Editing a minibinder against a YgjP-like metallopeptidase domain-containing protein

The target is a YgjP-like metallopeptidase domain-containing protein.

Target sequence: MQVKIIRSARRRRTISAREVGGVIHLFIPAWTGQAEEQKHVEWARKKMDAKRRRRELKEKNADACIEKLAQKLNKEYFDGQLRWSEITYSTQQNSHMFGNCHPRAGIIRLSDRLLKMPKFVHDYVVMHELAHLKRRGHDKKFWDIVNRYPKTERARGYLMAVGLED

Starting binder sequence: QLSEDEREELAARIYRQLKKIQKEDPEIEIDSDDADELVEAILSKVNLKSSDSEIKEKLREVIFYYSENNGFIMILN

Predicted complex (target, then binder):
């Protein structure tokens, strides 16, 4: 996708990007050096890709689907006792993290890369992050919880193999 | 500086203030990816002694730029 760079003397501390007619318009400070300009172009391309993927997830109602799955797992493996504020997919690229939990905020994020993986792997990562609402570390008590899901070991094996390819 | 637990507590406070701002101004639409990025940025600018009011003010400063550019903005420091 083409990038059009628009320099502005008014801009001092920000950069921004938006799509206009299939072209990325990148707004940067007039003082921006060439090396920094290239970093901002890469940032803009990544943001546009992430925004496109976020829009596709919204069109598929993906966050509502994962909410329903989390409620099902909660009922099945946690006696319906877990509470969370938000569970959504993240479009951030992270080759080593497929899920994240902020237990004090009650926020759970799942990598949208999981949508390209087998369902048992996807569901394992949801189970794993839900367990962090009760147990922060990865000690025996944590694994006692996560192993309630029957396919945990198969899913862990799959994810280890994916990590080796990277 | 911050322990992992202290960082999580501060992040939780920032997420709560962001939710309050969105409730006060429903036209502010910040998706989960931008929210996470915003929280990380604010974590570098505040500490455990920062008041909830101070956190909220810093959030509003940055959110102005997000709403102007449909969430495609980065603060340079």
């Amino acid at each position: 996708m083409q990038v059009k760079i628009i320099r502005s003397a008014r801009r001092r501390r920000t950069i921004s990007a938006r799509e206009v007619g299939g072209v990325i318009h990148l707004f940067i400070p007039a003082w921006t050096g060439q090396a920094e300009e290239q970093k901002h172009v890469e940032w803009a391309r990544k943001k546009m890709d992430a925004k496109r993927r976020r829009r596709e997830l919204k069109e598929k109602n993906a966050d509502a689907c994962i909410e329903k799955l989390a409620q099902k797992l909660n009922k099945e493996y946690f006696d319906g006792q877990l509470r969370w504020s938000e569970i959504t997919y993240s479009t951030q690229q992270n080759s080593h993290m497929f899920g994240n939990c902020h237990p004090r905020a009650g926020i759970i994020r799942l990598s949208d890369r999981l949508l390209k993986m087998p369902k048992f792997v996807h569901d394992y990562v949801v189970m794993h992050e839900l367990a962090h609402l009760k147990r922060r570390g990865h000690d025996k008590k944590f694994w006692d919880i996560v192993n309630r899901y029957p396919k945990t070991e198969r899913a862990r094996g799959y994810l280890m193999a994916v990590g080796l390819e990277d | 500086q911050l322990s992992e637990d202290e960082r999580e507590e501060l992040a939780a406070r920032i997420y709560r203030q962001l939710k309050k701002i969105q409730k006060e101004d429903p036209e502010i639409e910040i998706d989960s990816d931008d929210a996470d990025e915003l929280v990380e940025a604010i974590l570098s600018k505040v500490n455990l002694k920062s008041s909830d009011s101070e956190i909220k003010e810093k959030l509003r400063e940055v959110i102005f730029y997000y709403s102007e550019n449909n969430g495609f903005i980065m603060i340079l420091n």

Every structure and effect described here comes from computational prediction, with nothing measured.

The first mutant, Y65Q in the binder's third helix, is predicted to diminish binding. Neither side chain keeps up a contact with the target, but binder N69 loses its hydrogen bond to target S16. The tyrosine may help position this stretch of the binder, making the effect indirect. The starting sequence remains the working design.

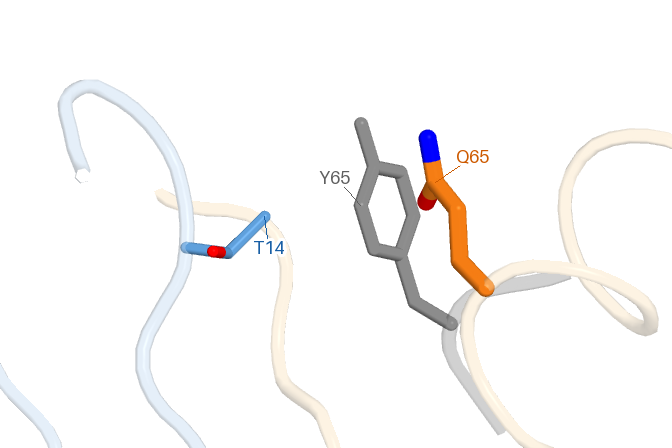
Y65Q beside target T14, with the old side chain in gray, the new one in orange and the target residue in blue. The close-ups each come from a single predicted structure, whose polar contacts are dashed; the text follows the consensus of the predictions, so the two can differ.

With A35K, in helix 2, computed binding goes up. Alanine makes no lasting contact, whereas lysine reaches target E86 and forms a salt bridge. Elsewhere, binder E8 gains salt bridges to target R104 and R136 and binder S32 hydrogen-bonds to target T88, although contacts with target S16 and S90 are lost. The new charge pair is the likeliest cause, and K35 joins the working design.

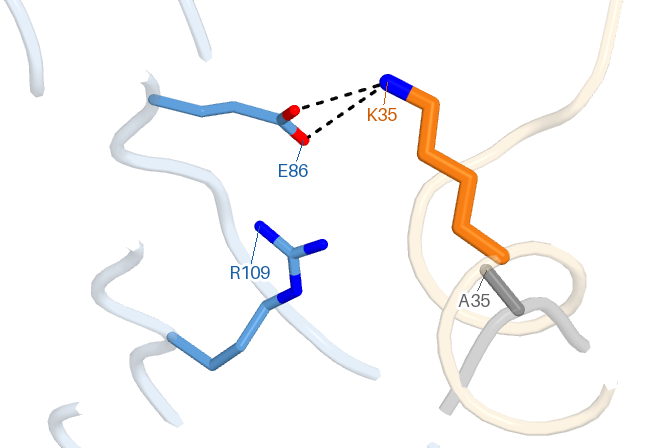
A35K with target E86 and R109.

E8M, in helix 1, leaves predicted binding essentially unchanged. Glutamate lies against target P103 and R104 and pairs with R104 and R136. Methionine trades this for packing and a backbone hydrogen bond with target H102, while new backbone hydrogen bonds link binder D5 to target R104 and binder N70 to target K51. Gains and losses seem to cancel, and E8 stays.

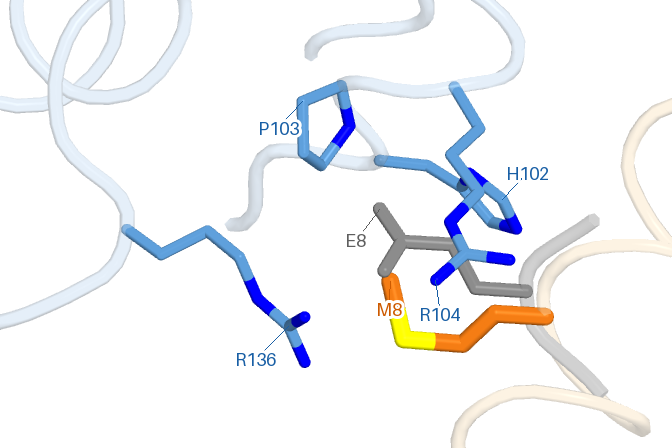
E8M among target H102, P103, R104 and R136.

S32P, at the start of helix 2, is expected to enhance affinity. Serine hydrogen-bonds to target T88 and touches R109. Proline gives up that bond but rests against target R54, T88 and R109, with a backbone hydrogen bond to R109. Binder Y66 also gains a hydrogen bond to target K51. Proline is often comfortable at the beginning of a helix, so it may steady the backbone while adding contact surface. The edit is carried forward.

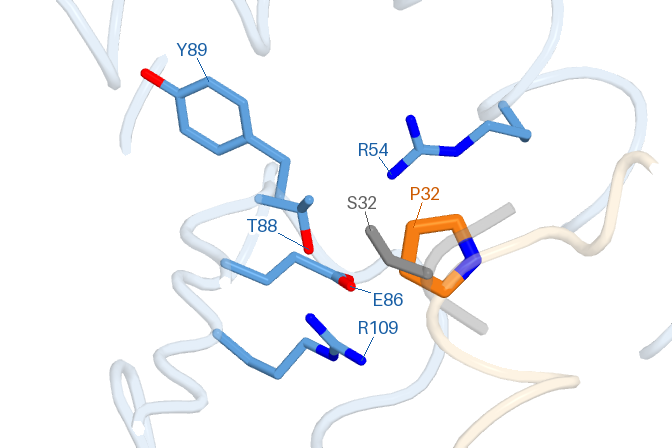
S32P near target R54, T88 and R109.

Computed binding goes down sharply with A11G, in helix 1. Neither residue engages the target, yet hydrogen bonds disappear between binder P32 and target R109 and between binder Y66 and target K51. Glycine is a poor helix former, so a looser binder fold is a plausible explanation. Alanine is retained.

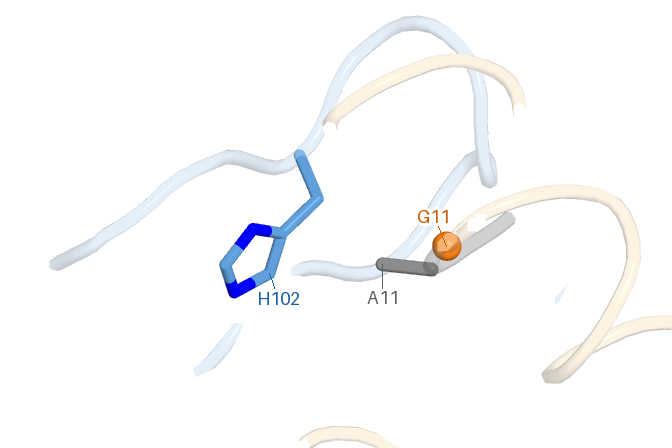
A11G with target H102.

The triple mutant A11P/Y15F/D33M is expected to be a much weaker binder. In the working design, Y15 in helix 1 leans on target A105 and I107, and D33 in helix 2 hydrogen-bonds to target S90 and T91. The mutant cannot be placed reliably on the target, so its contacts are unknown. Proline could disrupt helix 1 and methionine cannot reproduce aspartate's hydrogen bonds, but no single edit can be blamed. None is kept.

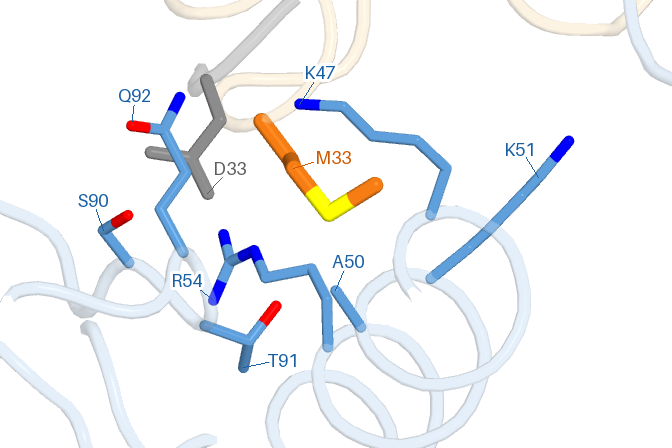
D33M, from the triple mutant, with target S90, T91 and Q92.

For P32E/K35I/M74L, predicted binding is greatly reduced, and the binding arrangement is too uncertain to read. The edits remove the proline beside target R109, the lysine paired with target E86, and the methionine in the binder's strand that nestles against target I15 and W43. Undoing two earlier gains probably hurts, though the share of M74L is unknown. All three edits are dropped.

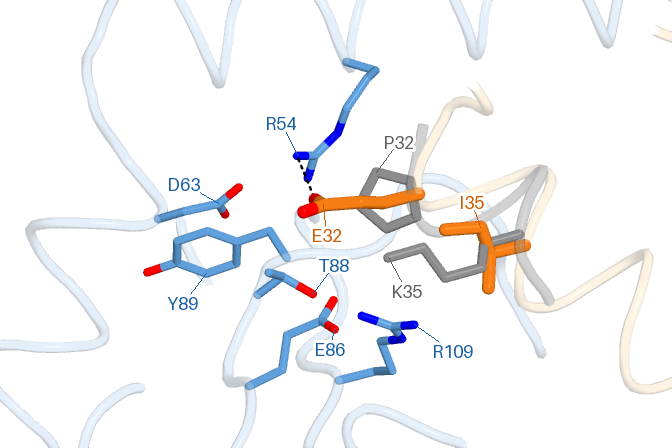
P32E and K35I with target R54, E86, T88 and R109.

E9N, in helix 1, makes no appreciable difference to computed binding. Glutamate only grazes target R104, while asparagine sits against it and forms a hydrogen bond. Closer contact may simply offset the loss of a negative charge near arginine. The working design keeps E9.

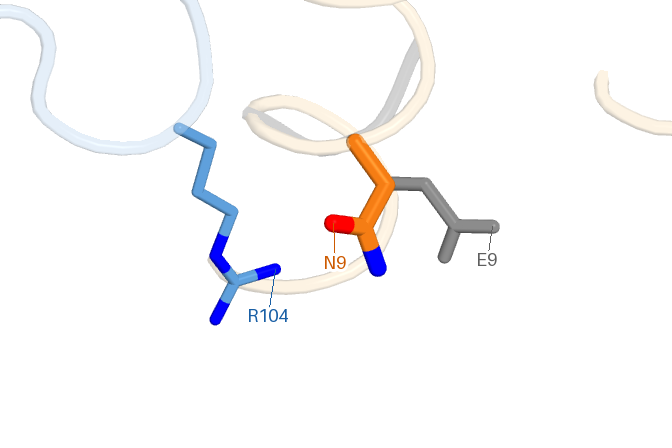
E9N next to target R104.

A12P is expected to reduce affinity. Both residues fit against target R104 and A105, but binder D5 loses a salt bridge to target R104. Unlike position 32, this site lies well inside a helix, where proline's missing amide hydrogen probably distorts the backbone. The edit is set aside.

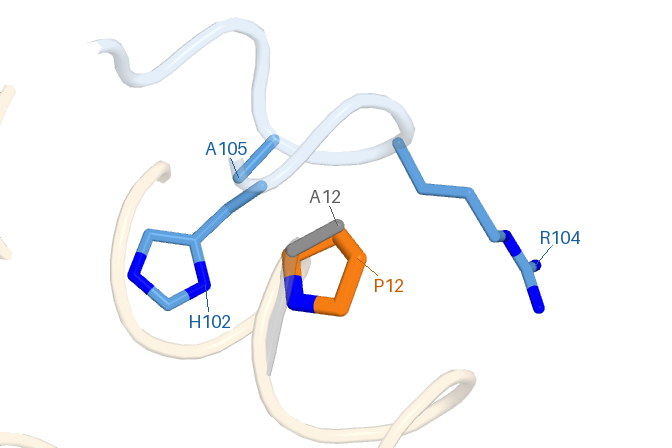
A12P with target H102, R104 and A105.

Predicted binding is reduced by K35S. Serine hydrogen-bonds to target R109 but gives up the salt bridge to target E86. Binder K19 takes over E86, losing its own hydrogen bond to target S85. Since lysine outperforms both alanine and serine, position 35 appears to benefit from a long, positive side chain. K35 stays.

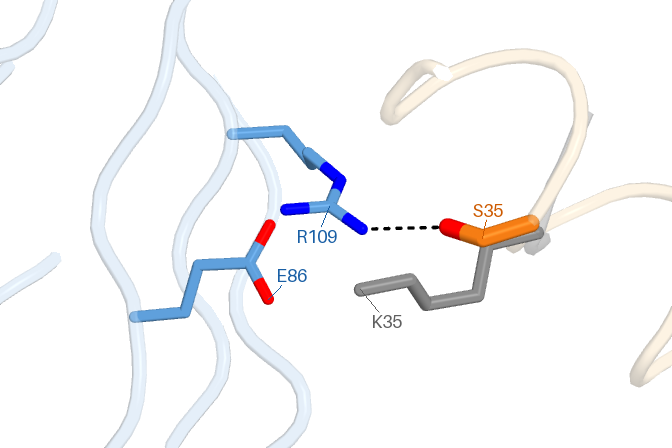
K35S with target E86 and R109.

G71W, in the loop before the binder's strand, is predicted to diminish binding. Glycine makes only marginal contact with target K47 and K51, whereas tryptophan settles against target R18. Binder F72 and I73 lose their packing with target A17 and S16, respectively, and binder Y66 loses its bond to target K51. The bulky ring may pull the strand out of place, and glycine is retained.

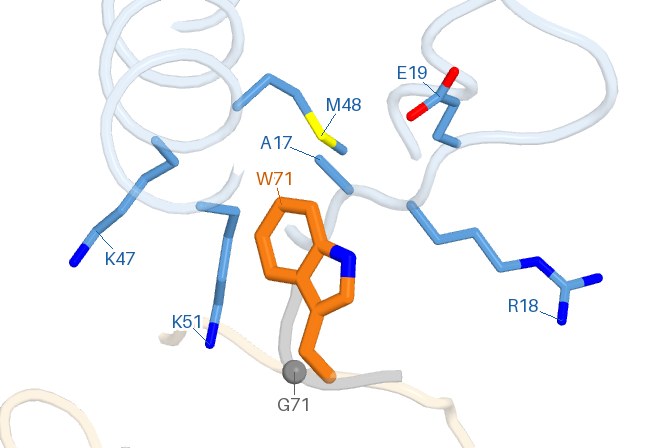
G71W among target A17, R18, K47 and K51.

The mutant E29I, edited in the loop before helix 2, is expected to be a weaker binder. Glutamate just brushes target K58, and isoleucine finds no consistent partner. Binder P32 also loses its backbone hydrogen bond to target R109. So faint a direct contact explains little, though longer-range attraction to this basic patch may matter. E29 remains.

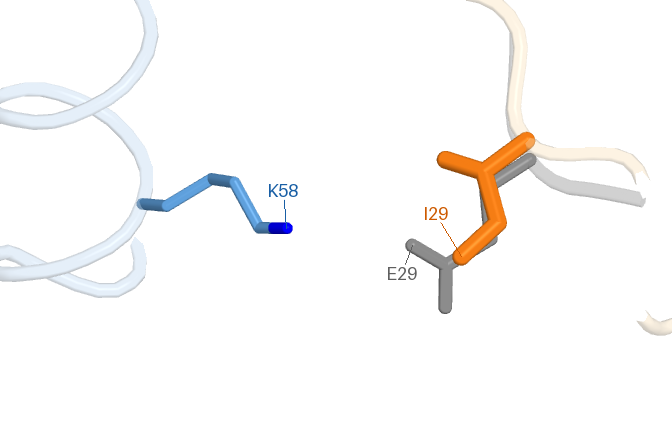
E29I near target K58.

P32S/D33E/Y66L is predicted to diminish binding severely. Serine hydrogen-bonds to target R54 and T88 but lacks proline's hold on R109. Glutamate keeps the hydrogen bonds to target T91 but loses the one to S90, and leucine cannot replace tyrosine's bond to target K51. Binder D31 switches its salt bridge from target K51 to R54, and binder D34 loses its bridge to target K47. The polar network around helix 2 seems disturbed, with the individual effects unresolved. The working design is left as it is.

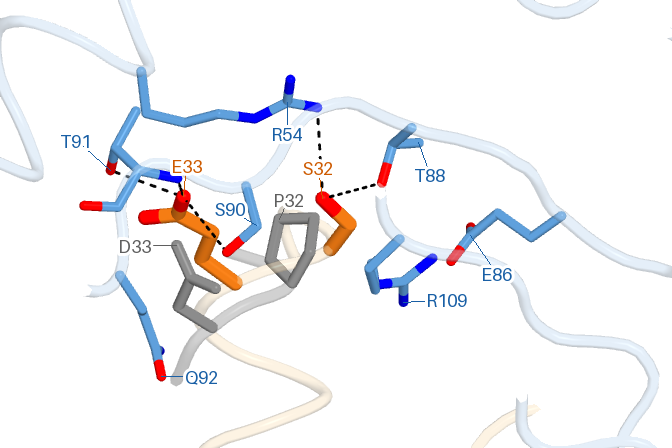
P32S and D33E with target R54, T88, S90, T91 and R109.

With D34N, in helix 2, computed binding goes down steeply. Aspartate forms salt bridges with target K47 and K51, while asparagine holds neither. Binder D31 and Y66 also lose their links to target K51, and binder P32 its hydrogen bond to target R109. Because the two side chains are nearly the same size, the negative charge is very likely what matters. D34 is kept.

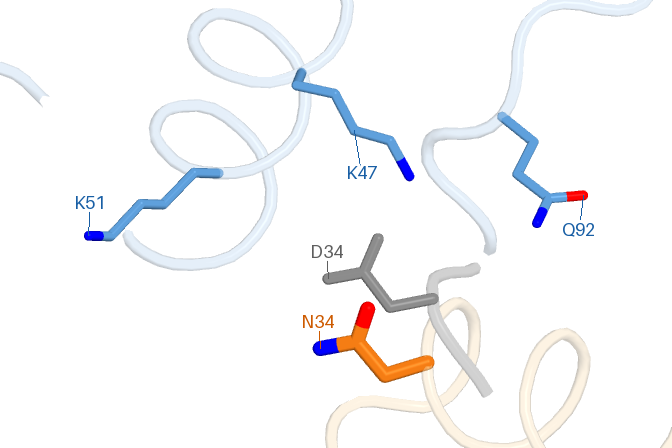
D34N with target K47, K51 and Q92.

Y65E/F72V/I73M is predicted to boost binding. In helix 3, glutamate touches and hydrogen-bonds to target T14, which neither tyrosine nor glutamine does, and binder N69 gains a hydrogen bond to target R11. In the strand, valine keeps phenylalanine's contacts with target A17 and K51, loses those with K47 and M48, and makes a backbone hydrogen bond to S16 in place of A17. Methionine retains isoleucine's contact with target T14 but not S16. New polar contacts may outweigh the lost packing, but no edit can be credited alone. All three are adopted.

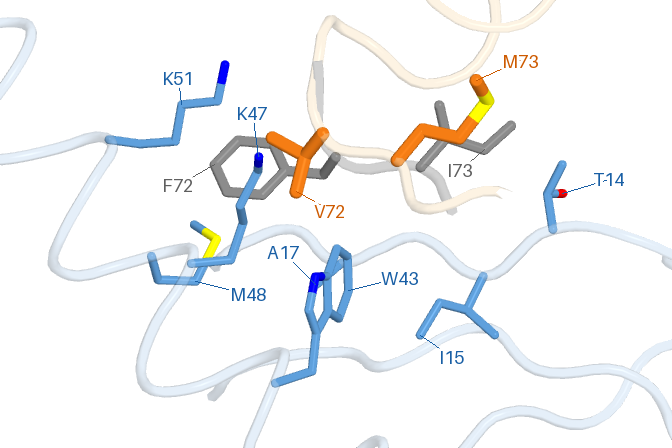
F72V and I73M with target T14, A17, K47, M48 and K51.

The best design overall is A35K/S32P/Y65E/F72V/I73M, with a confidently modelled interface and predicted binding that is greatly improved over the start.

Final binder sequence: QLSEDEREELAARIYRQLKKIQKEDPEIEIDPDDKDELVEAILSKVNLKSSDSEIKEKLREVIFEYSENNGVMMILN

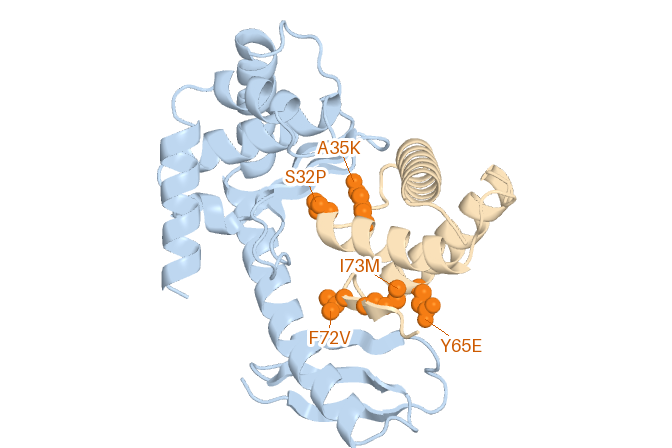
The final complex, with the target in pale blue, the binder in pale orange and side chains that differ from the start as orange spheres.

The predictions favor a binder that meets this target's basic patches with acidic side chains. D34, facing target K47 and K51, is the clearest case. Binder D31, D36 and E37 add salt bridges nearby, and D5, E8 and E9 face the target's R104/R136 patch, although positions 8 and 9 each tolerate a neutral replacement. Helix 2 does best with proline at 32 and lysine at 35, opposite target E86, with D33 supplying hydrogen bonds to target S90 and T91.

The favored design also pairs the backbone of its strand region with the target's R13 to S16 stretch, with nonpolar M74 and L76 against target I15 and with E65, V72 and M73 taken as a set. In helix 1, small A12 and aromatic Y15 cover target A105. The predictions argue against glycine or proline within helix 1, tryptophan at 71, and removing the charge at 29, 35 or especially 34.